# Editing an antibody Fv against uroporphyrin-III C-methyltransferase

The target is bacterial uroporphyrin-III C-methyltransferase: MFKVQRIYDFKPTEQECAVFVDRLYPRGVTKEKFSRCRWLKEVCPSRELRRFYHENPQQNYPEFVLRYRSELTNAAQRQALAELKRLEKRHSHITLLTAVKDVRHSHIPVLLQALADSE

The starting Fv, with heavy and light chains each numbered sequentially, is: VH: QVQLVESGGGVVRPGRSLRLSCAASGFTFSSYSMNWVRQAPGKGLEWVAYISAVIGTKYYRDSVKGRFTISRDDSKNTLYLQMNSLRTEDTAVYYCARLTVVRNSGDPGDAATYVWGLGTTVTVSS VL: DIVMTQSPLSLSVTPGEPASISCRSSQSLLDKYGDNYLDWYLQKPGHSPQLLIYLASNRASGVPDRFSGSGSGTEYTLKISRVEAEDVGVYYCMQDFAPFYTFGQGTKLEIK

Predicted structure:
């Protein structure tokens, strides 16, 4: 089961499995706190796609969704999705961490759908 | 009080079917991936099938693919194994198992890192 | 497929002496985060298996500290520093790296 939480609200425990799924290191998060989670950059949108989205988020989001969905079908991204599924098999709950404020208009919904579609 | 109780084992002839059940209690069953593991008489442990929580992704060992089906009913806290086209080499004790790494979530059911039932015996002989 | 190979398959130990069991995997069980997806189980006679060691080196709750696990990648070892009569049974390594699980053949430990 995958849950979503902002890293700024994350209160790490030693045994919680949490994975940070943004490309960039989260601003204002100490190295000690960040060491309490895994970082999986390979599931993130490309630098180019992230830049495209941030130029005009509301206007660019529909195209961002389609292009990110396509990026997730590449070999490296499929392997990263399999890594998340391996963690899910080992841990009944996986917390996906993000620095994004508006999770609903981010890469997160697309990532969650790809995890649900990967049988 | 985390518990798994298997049932449905028996003696059947080759080519017949059996359905195993596993009743779970003492933890939030719907939150956990579940497994069947078997052990032939005098032999080692052999994993059979896996089903994930929520999504219900299924994996099988190659020797049972197409013959066995793992399923779950979260409303009844029950795991199932439908075993079709049984062979003599399927003779074993079948265990229901939760093979989850230790979690510190404050849930008393999470205190157990794994849970195994006592097993149910399946004998396939002519 | 990931094949798990244990050595030895049988071990006869004098009480108080050390014991060592090896497990080799046909491919690496090490993920990119440094975790080795290898567990050790003990099945005592007439009982269901019980977890001893998870992720190669972590003792499960209630497991005595005379049990230790080590190794990485494709080579793993379970050590018992001083064998006691209650340690009799069959020891299994198990991989959890693939979508499926694989057990080793088992190592039967007996007391001399």
């Amino acid at each position: 089961m995958f849950k979503v939480q902002r890293i700024y609200d994350f209160k790490p425990t030693e045994q919680e499995c949490a994975v940070f799924v943004d490309r960039l290191y989260p601003r204002g998060v100490t190295k000690e706190k960040f060491s309490r989670c895994r970082w999986l950059k390979e599931v993130c949108p490309s630098r180019e796609l992230r830049r495209f989205y941030h130029e005009n988020p509301q206007q660019n989001y529909p195209e961002f969704v389609l292009r990110y969905r396509s990026e997730l079908t590449n070999a490296a991204q499929r392997q990263a999705l399999a890594e998340l599924k391996r963690l899910e098999k080992r841990h009944s709950h996986i917390t996906l961490l993000t620095a994004v404020k508006d999770v609903r208009h981010s890469h997160i919904p697309v990532l969650l759908q790809a995890l649900a579609d990967s049988e | 009080q985390v518990q798994l109780v298997e049932s449905g084992g028996g003696v059947v002839r080759p080519g017949r079917s059996l359905r195993l059940s596993c009743a779970a209690s003492g933890f939030t069953f719907s939150s956990y991936s579940m497994n069947w593991v078997r052990q032939a008489p005098g032999k080692g442990l052999e994993w059979v099938a896996y089903i994930s929580a929520v999504i219900g992704t299924k994996y099988y060992r190659d020797s049972v693919k197409g013959r066995f089906t793992i399923s779950r009913d979260d409303s009844k806290n029950t795991l199932y194994l439908q075993m079709n086209s049984l062979r003599t080499e399927d003779t074993a004790v079948y265990y229901c198992a939760r093979l989850t790494v230790v979690r510190n979530s404050g849930d008393p059911g999470d205190a157990a890192t794994y849970v195994w039932g006592l097993g149910t015996t399946v004998t396939v002989s002519s | 497929d990931i094949v798990m190979t244990q050595s030895p398959l049988s071990l006869s130990v004098t009480p108080g002496e050390p014991a060592s069991i090896s497990c080799r995997s046909s491919q690496s069980l090490l993920d990119k985060y440094g975790d080795n997806y290898l567990d050790w189980y003990l099945q005592k006679p007439g009982h269901s298996p019980q977890l001893l060691i998870y992720l190669a080196s972590n003792r499960a709750s209630g497991v005595p500290d005379r049990f230790s696990g080590s190794g990485s990648g494709t080579e793993y070892t379970l050590k018992i520093s001083r064998v006691e009569a209650e340690d009799v049974g069959v020891y299994y390594c198990m991989q959890d790296f693939a979508p499926f699980y694989t057990f080793g053949q088992g190592t039967k430990l007996e007391i001399k």

All structures and outcomes here are computational predictions about the interface, not measurements.

## Round 1: light Y54A

Q: Is light Y54A positive, negative, or null for predicted affinity?

A: Positive, most likely. This framework position only grazes target R90, whether it holds tyrosine or alanine, so the contacts do not explain the gain. The edit enters the parent sequence.

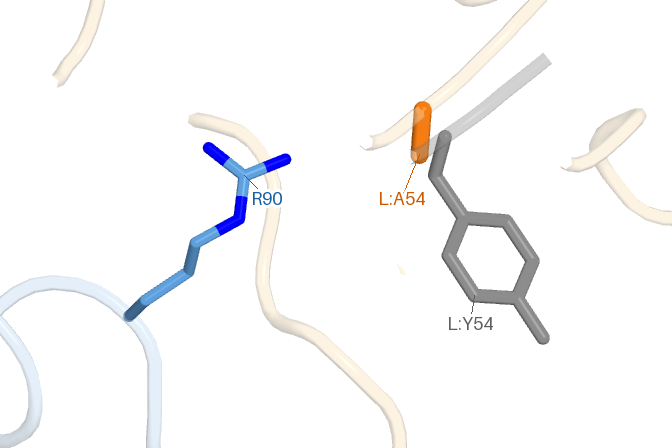
Light Y54A beside target R90, with the old side chain gray, the new one orange and the target blue. The close-ups each come from a single predicted structure, whose polar contacts are dashed; the description keeps to bonds found in a majority of the models.

## Round 2: heavy V101E

Q: Does heavy V101E make a better or a worse binder?

A: A far worse one, as predicted. In CDR-H3, the valine lightly touches target R90 and H91. With glutamate, the Fv has no reliable placement, perhaps because a charge is costly to bury here even near an arginine. The parent sequence stands.

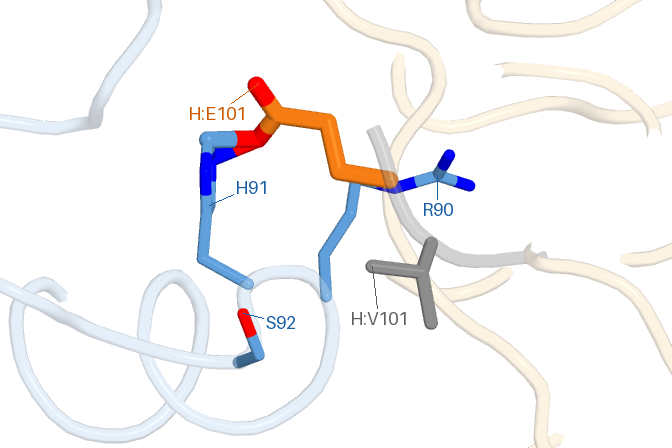
Heavy V101E near target R90, H91 and S92.

## Round 3: heavy S105V + light F97L

Q: After heavy S105V + light F97L, does the Fv bind more or less avidly?

A: Much less avidly, the prediction suggests. Heavy S105 in CDR-H3 only brushes target Q15, whereas light F97 in CDR-L3 lies against target R86 and makes a backbone hydrogen bond to it. The variant docks uncertainly and is dropped. Losing the aromatic ring may matter, but neither edit is tested alone.

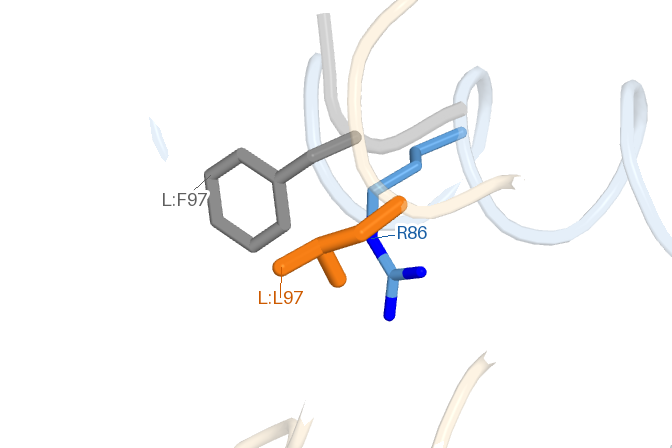
Light F97L beside target R86.

## Round 4: heavy V101A + light D39P

Q: How would you rate heavy V101A + light D39P for affinity?

A: Strongly negative, by prediction. Heavy V101 has little contact to lose, but light D39 in CDR-L1 forms a salt bridge with target R90. Proline removes that charge and restricts the backbone, which could explain why no convincing complex emerges, though either edit may contribute. Neither is kept.

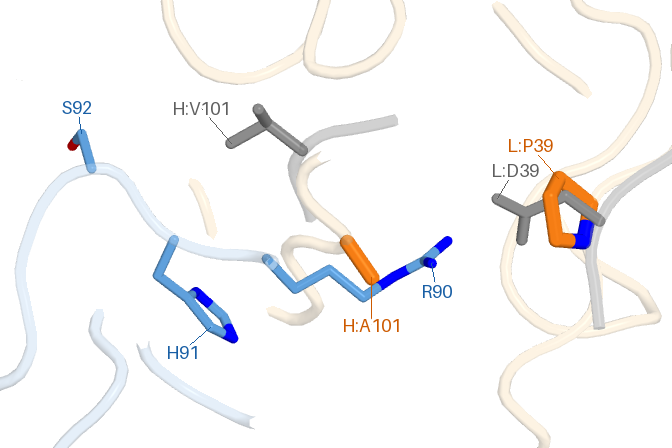
Heavy V101A + light D39P, overlaid on the parent's pose, with target R90, H91 and S92.

## Round 5: heavy D110G + light F97L

Q: Would you expect a better or a worse binder from heavy D110G + light F97L?

A: A far worse predicted binder. Heavy D110 in CDR-H3 has no lasting target contact, and light F97 again gives up the ring that meets target R86. The variant has no dependable pose and is set aside. This repeat casts suspicion on light F97L without isolating it.

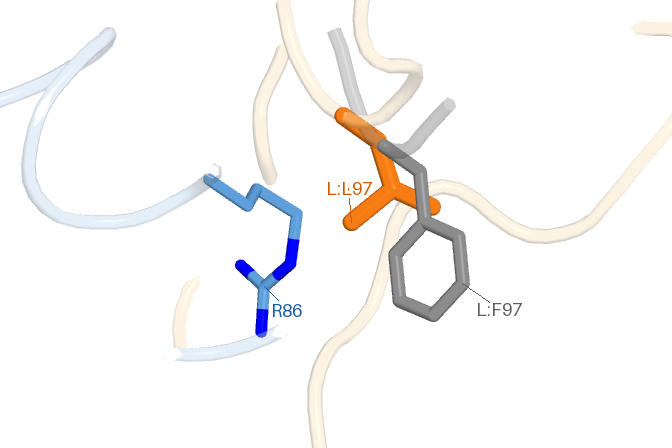
Light F97L with target R86.

## Round 6: heavy I55D

Q: Is binding more or less avid after heavy I55D?

A: Far less avid, as modelled. The CDR-H2 isoleucine rests on target A116, a small nonpolar helix residue. Aspartate is shorter and charged, probably a poor match for that surface, and leaves the Fv's placement uncertain. The parent sequence keeps isoleucine.

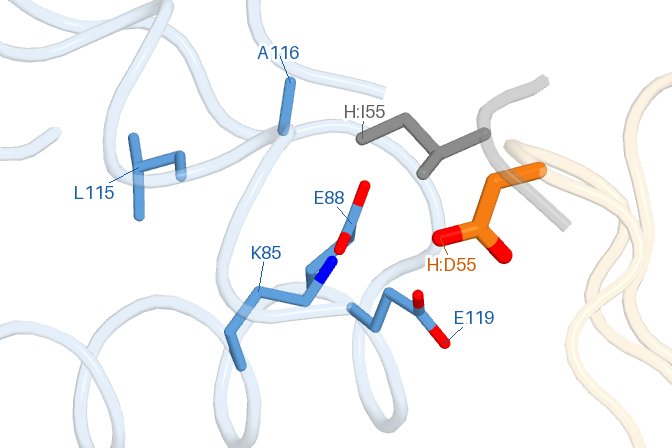
Heavy I55D among target K85, E88, L115, A116 and E119.

## Round 7: light P99L

Q: Does light P99L rate as positive, negative, or null?

A: Strongly negative for predicted affinity. This CDR-L3 proline only skims target K89, yet leucine yields no trustworthy pose. Proline's rigidity may shape the loop that presents neighboring residues to the target. It stays.

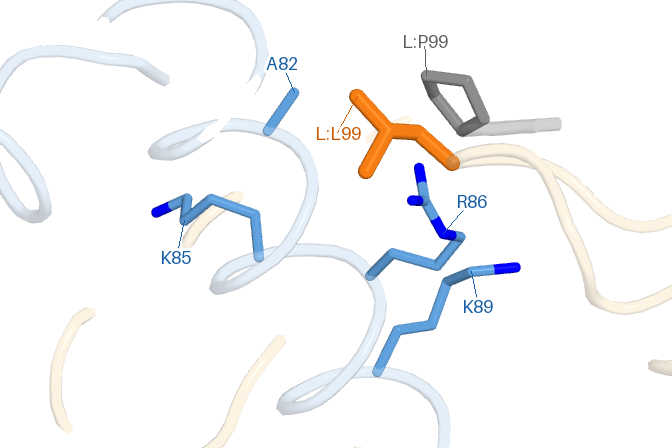
Light P99L near target A82, K85, R86 and K89.

## Round 8: heavy Y32T + heavy T57Y

Q: Could you judge whether heavy Y32T + heavy T57Y gives a better or a worse binder?

A: A worse one, by prediction. Heavy Y32 in CDR-H1 leans on target S92, while threonine holds no steady contact. In CDR-H2, heavy T57 hydrogen-bonds to target K85 and touches E119; tyrosine instead packs against target K85 and S118 without that bond. Either loss could be responsible, and both edits are dropped.

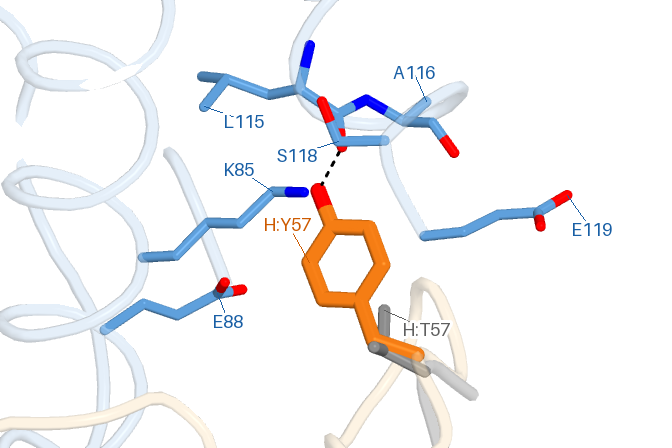
Heavy T57Y with nearby target residues, including K85, S118 and E119.

## Round 9: light A98E

Q: With light A98E, does the Fv bind more or less avidly?

A: Much less avidly, according to the computation. The CDR-L3 alanine makes a backbone hydrogen bond to target K89, and glutamate trades it for a salt bridge with target R86. The charge pair looks attractive, but apparently cannot make up for disturbing the loop's fit. Alanine remains.

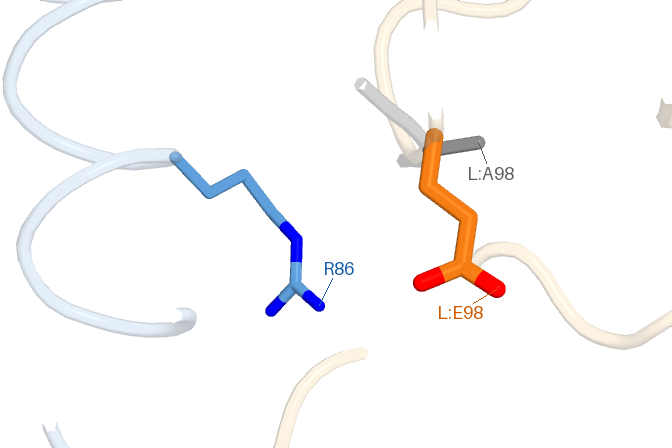
Light A98E beside target R86.

## Round 10: heavy R103Q + light D39W

Q: Positive, negative, or null: what does heavy R103Q + light D39W do to affinity?

A: The expected effect is strongly negative. Heavy R103 in CDR-H3 contacts target Q15, and light D39 pairs with target R90. Tryptophan replaces that acid with neutral bulk, and the variant finds no reliable pose. As in round 4, losing the acid is a plausible but unisolated cause. The parent sequence is unchanged.

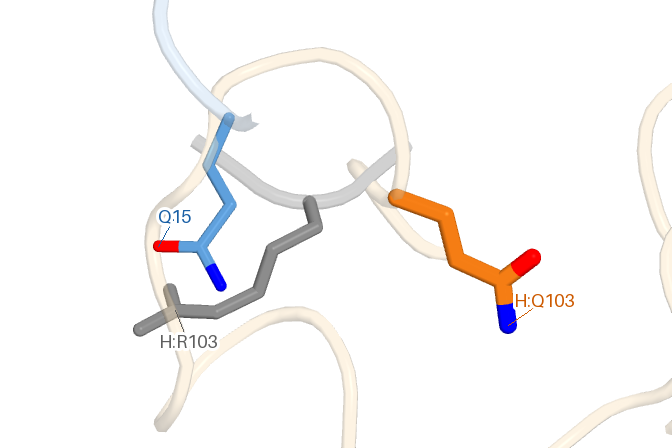
Heavy R103Q near target Q15, with the variant overlaid on the parent's pose.

## Round 11: light Y37I

Q: Does light Y37I turn this into a better or a worse binder?

A: A far worse one, as computed. The CDR-L1 tyrosine packs against target R86 and R90. A flat aromatic ring suits arginine side chains in a way that branched isoleucine probably cannot, and the variant's docking is unresolved. Tyrosine is retained.

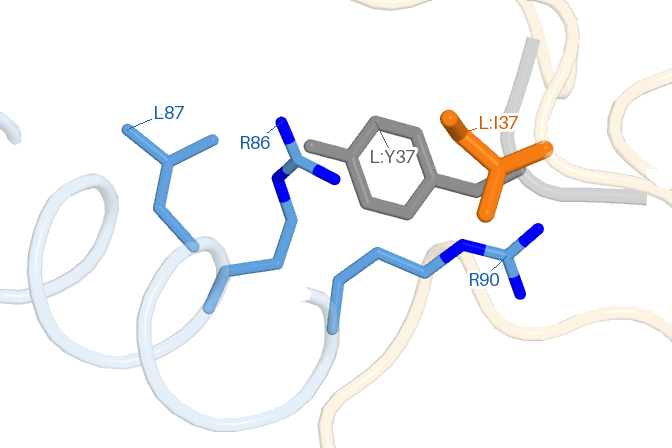
Light Y37I against target R86, L87 and R90.

## Round 12: heavy V102E + light K32R

Q: After heavy V102E + light K32R, is the target bound more or less avidly?

A: Far more avidly, the prediction indicates. Heavy position 102 in CDR-H3 has no persistent contact before or after. In CDR-L1, light K32 forms a salt bridge with target E42 and merely touches E83, while arginine bridges to both and lies on target L40. Its broad charged group likely suits these acids, although this round alone cannot separate the edits. Both join the parent sequence.

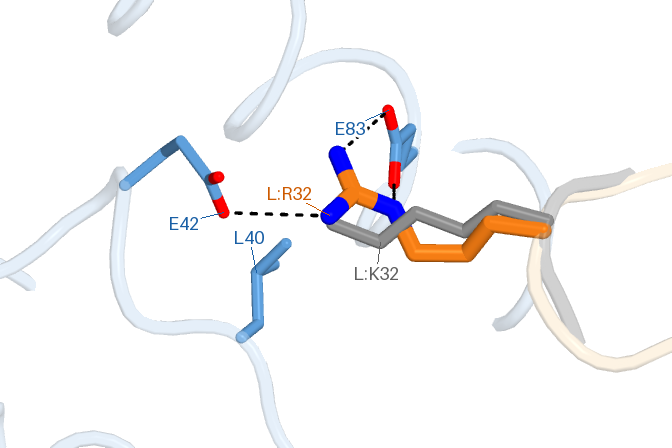
Light K32R with target L40, E42 and E83.

## Round 13: heavy S105V + light R32I

Q: How does heavy S105V + light R32I rate for affinity?

A: Strongly negative, as modelled. Heavy S105V loses only faint contact with target Q15 and E16. Light R32I gives up the salt bridges and the contact with target L40, and simply rests against E83. Elsewhere, light D31 comes close to the like-charged target E83, and light D96 swaps its backbone hydrogen bond to target K89 for a salt bridge. Poorer charge matching around CDR-L1 is the likely problem, though heavy S105V may contribute. Neither edit is kept.

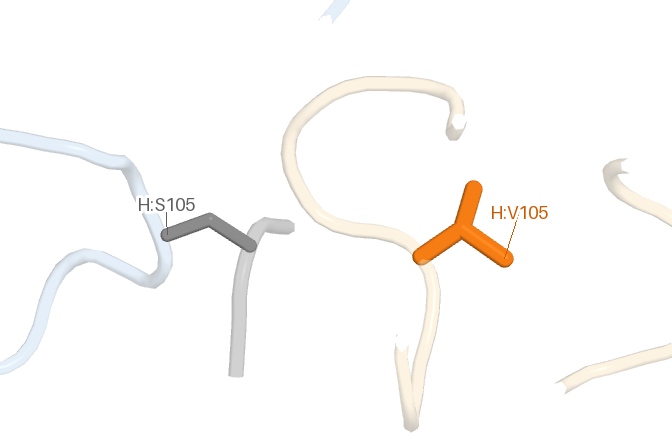
Heavy S105V, with the parent overlaid on the new pose and no target residue close enough to draw.

## Round 14: heavy E102V + light A54Y

Q: Can you assess whether heavy E102V + light A54Y makes a better or a worse binder?

A: A better predicted binder. Heavy E102 has no stable contact, whereas valine now nestles against target R90 and H91, with a backbone-to-backbone hydrogen bond to R90. Light position 54 still only grazes target R90. The contacts point toward the valine, especially as round 1 favors light A54, but the edits arrive together. Both are carried forward.

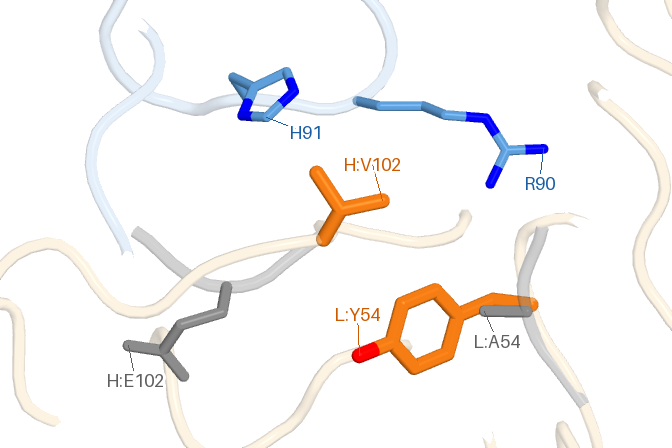
Heavy E102V + light A54Y near target R90 and H91, with the parent overlaid on the new pose.

## Round 15: light R32K + light Y101H

Q: Does light R32K + light Y101H leave binding more or less avid?

A: Far less avid, by prediction. Light R32 engages target L40, E42 and E83, and light Y101 in CDR-L3 lies against target K89. The variant has no credible pose and is dropped. It differs from the starting Fv only by light Y101H, which suggests that the tyrosine matters too.

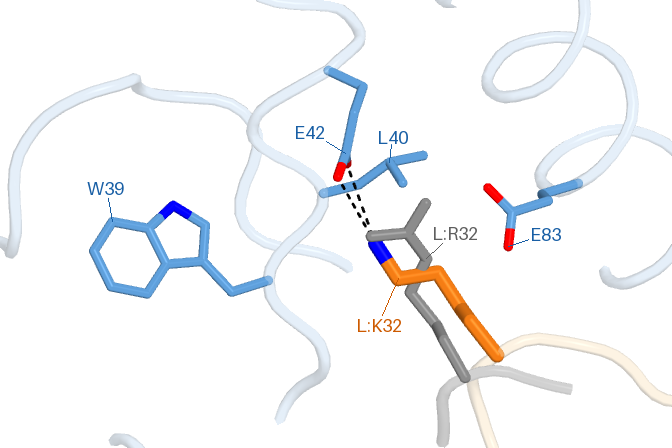
Light R32K with target W39, L40, E42 and E83.

## What the predictions favor

The best-ranked design comes from round 14: VH: QVQLVESGGGVVRPGRSLRLSCAASGFTFSSYSMNWVRQAPGKGLEWVAYISAVIGTKYYRDSVKGRFTISRDDSKNTLYLQMNSLRTEDTAVYYCARLTVVRNSGDPGDAATYVWGLGTTVTVSS VL: DIVMTQSPLSLSVTPGEPASISCRSSQSLLDRYGDNYLDWYLQKPGHSPQLLIYLASNRASGVPDRFSGSGSGTEYTLKISRVEAEDVGVYYCMQDFAPFYTFGQGTKLEIK

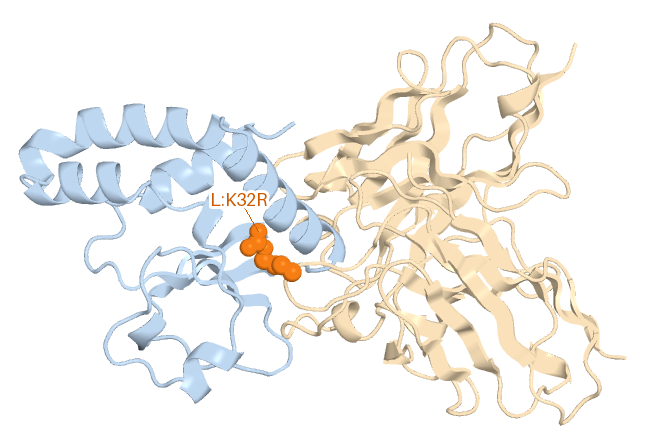
The whole final complex, with the target pale blue, the binder pale orange and the side chain that differs from the start as orange spheres.

Because round 14 reverses two earlier edits, this design differs from the start only by light K32R. That isolates the arginine as the source of its much better predicted binding.

The predictions favor matched charges on the light chain: arginine at light 32 for target E42 and E83, light D39 and D96 for target R90, and light D35 for target R38. They also favor aromatic rings along the target's basic helix, most clearly light Y37 against target R86 and R90, and probably light F97 and Y101. Light A98 and P99 appear to preserve the CDR-L3 shape needed for backbone hydrogen bonds to target K89.

On the heavy chain, the favored design places nonpolar I55 on target A116 and V102 on target R90 and H91, with heavy T57 hydrogen-bonded to target K85 and heavy Y32 against target S92.

The predictions argue against acids at heavy 55, heavy 101 and light 98, and against leucine at light 99. A nearby positive charge is not reason enough to add an acid, and a residue with little direct contact may still be hard to replace.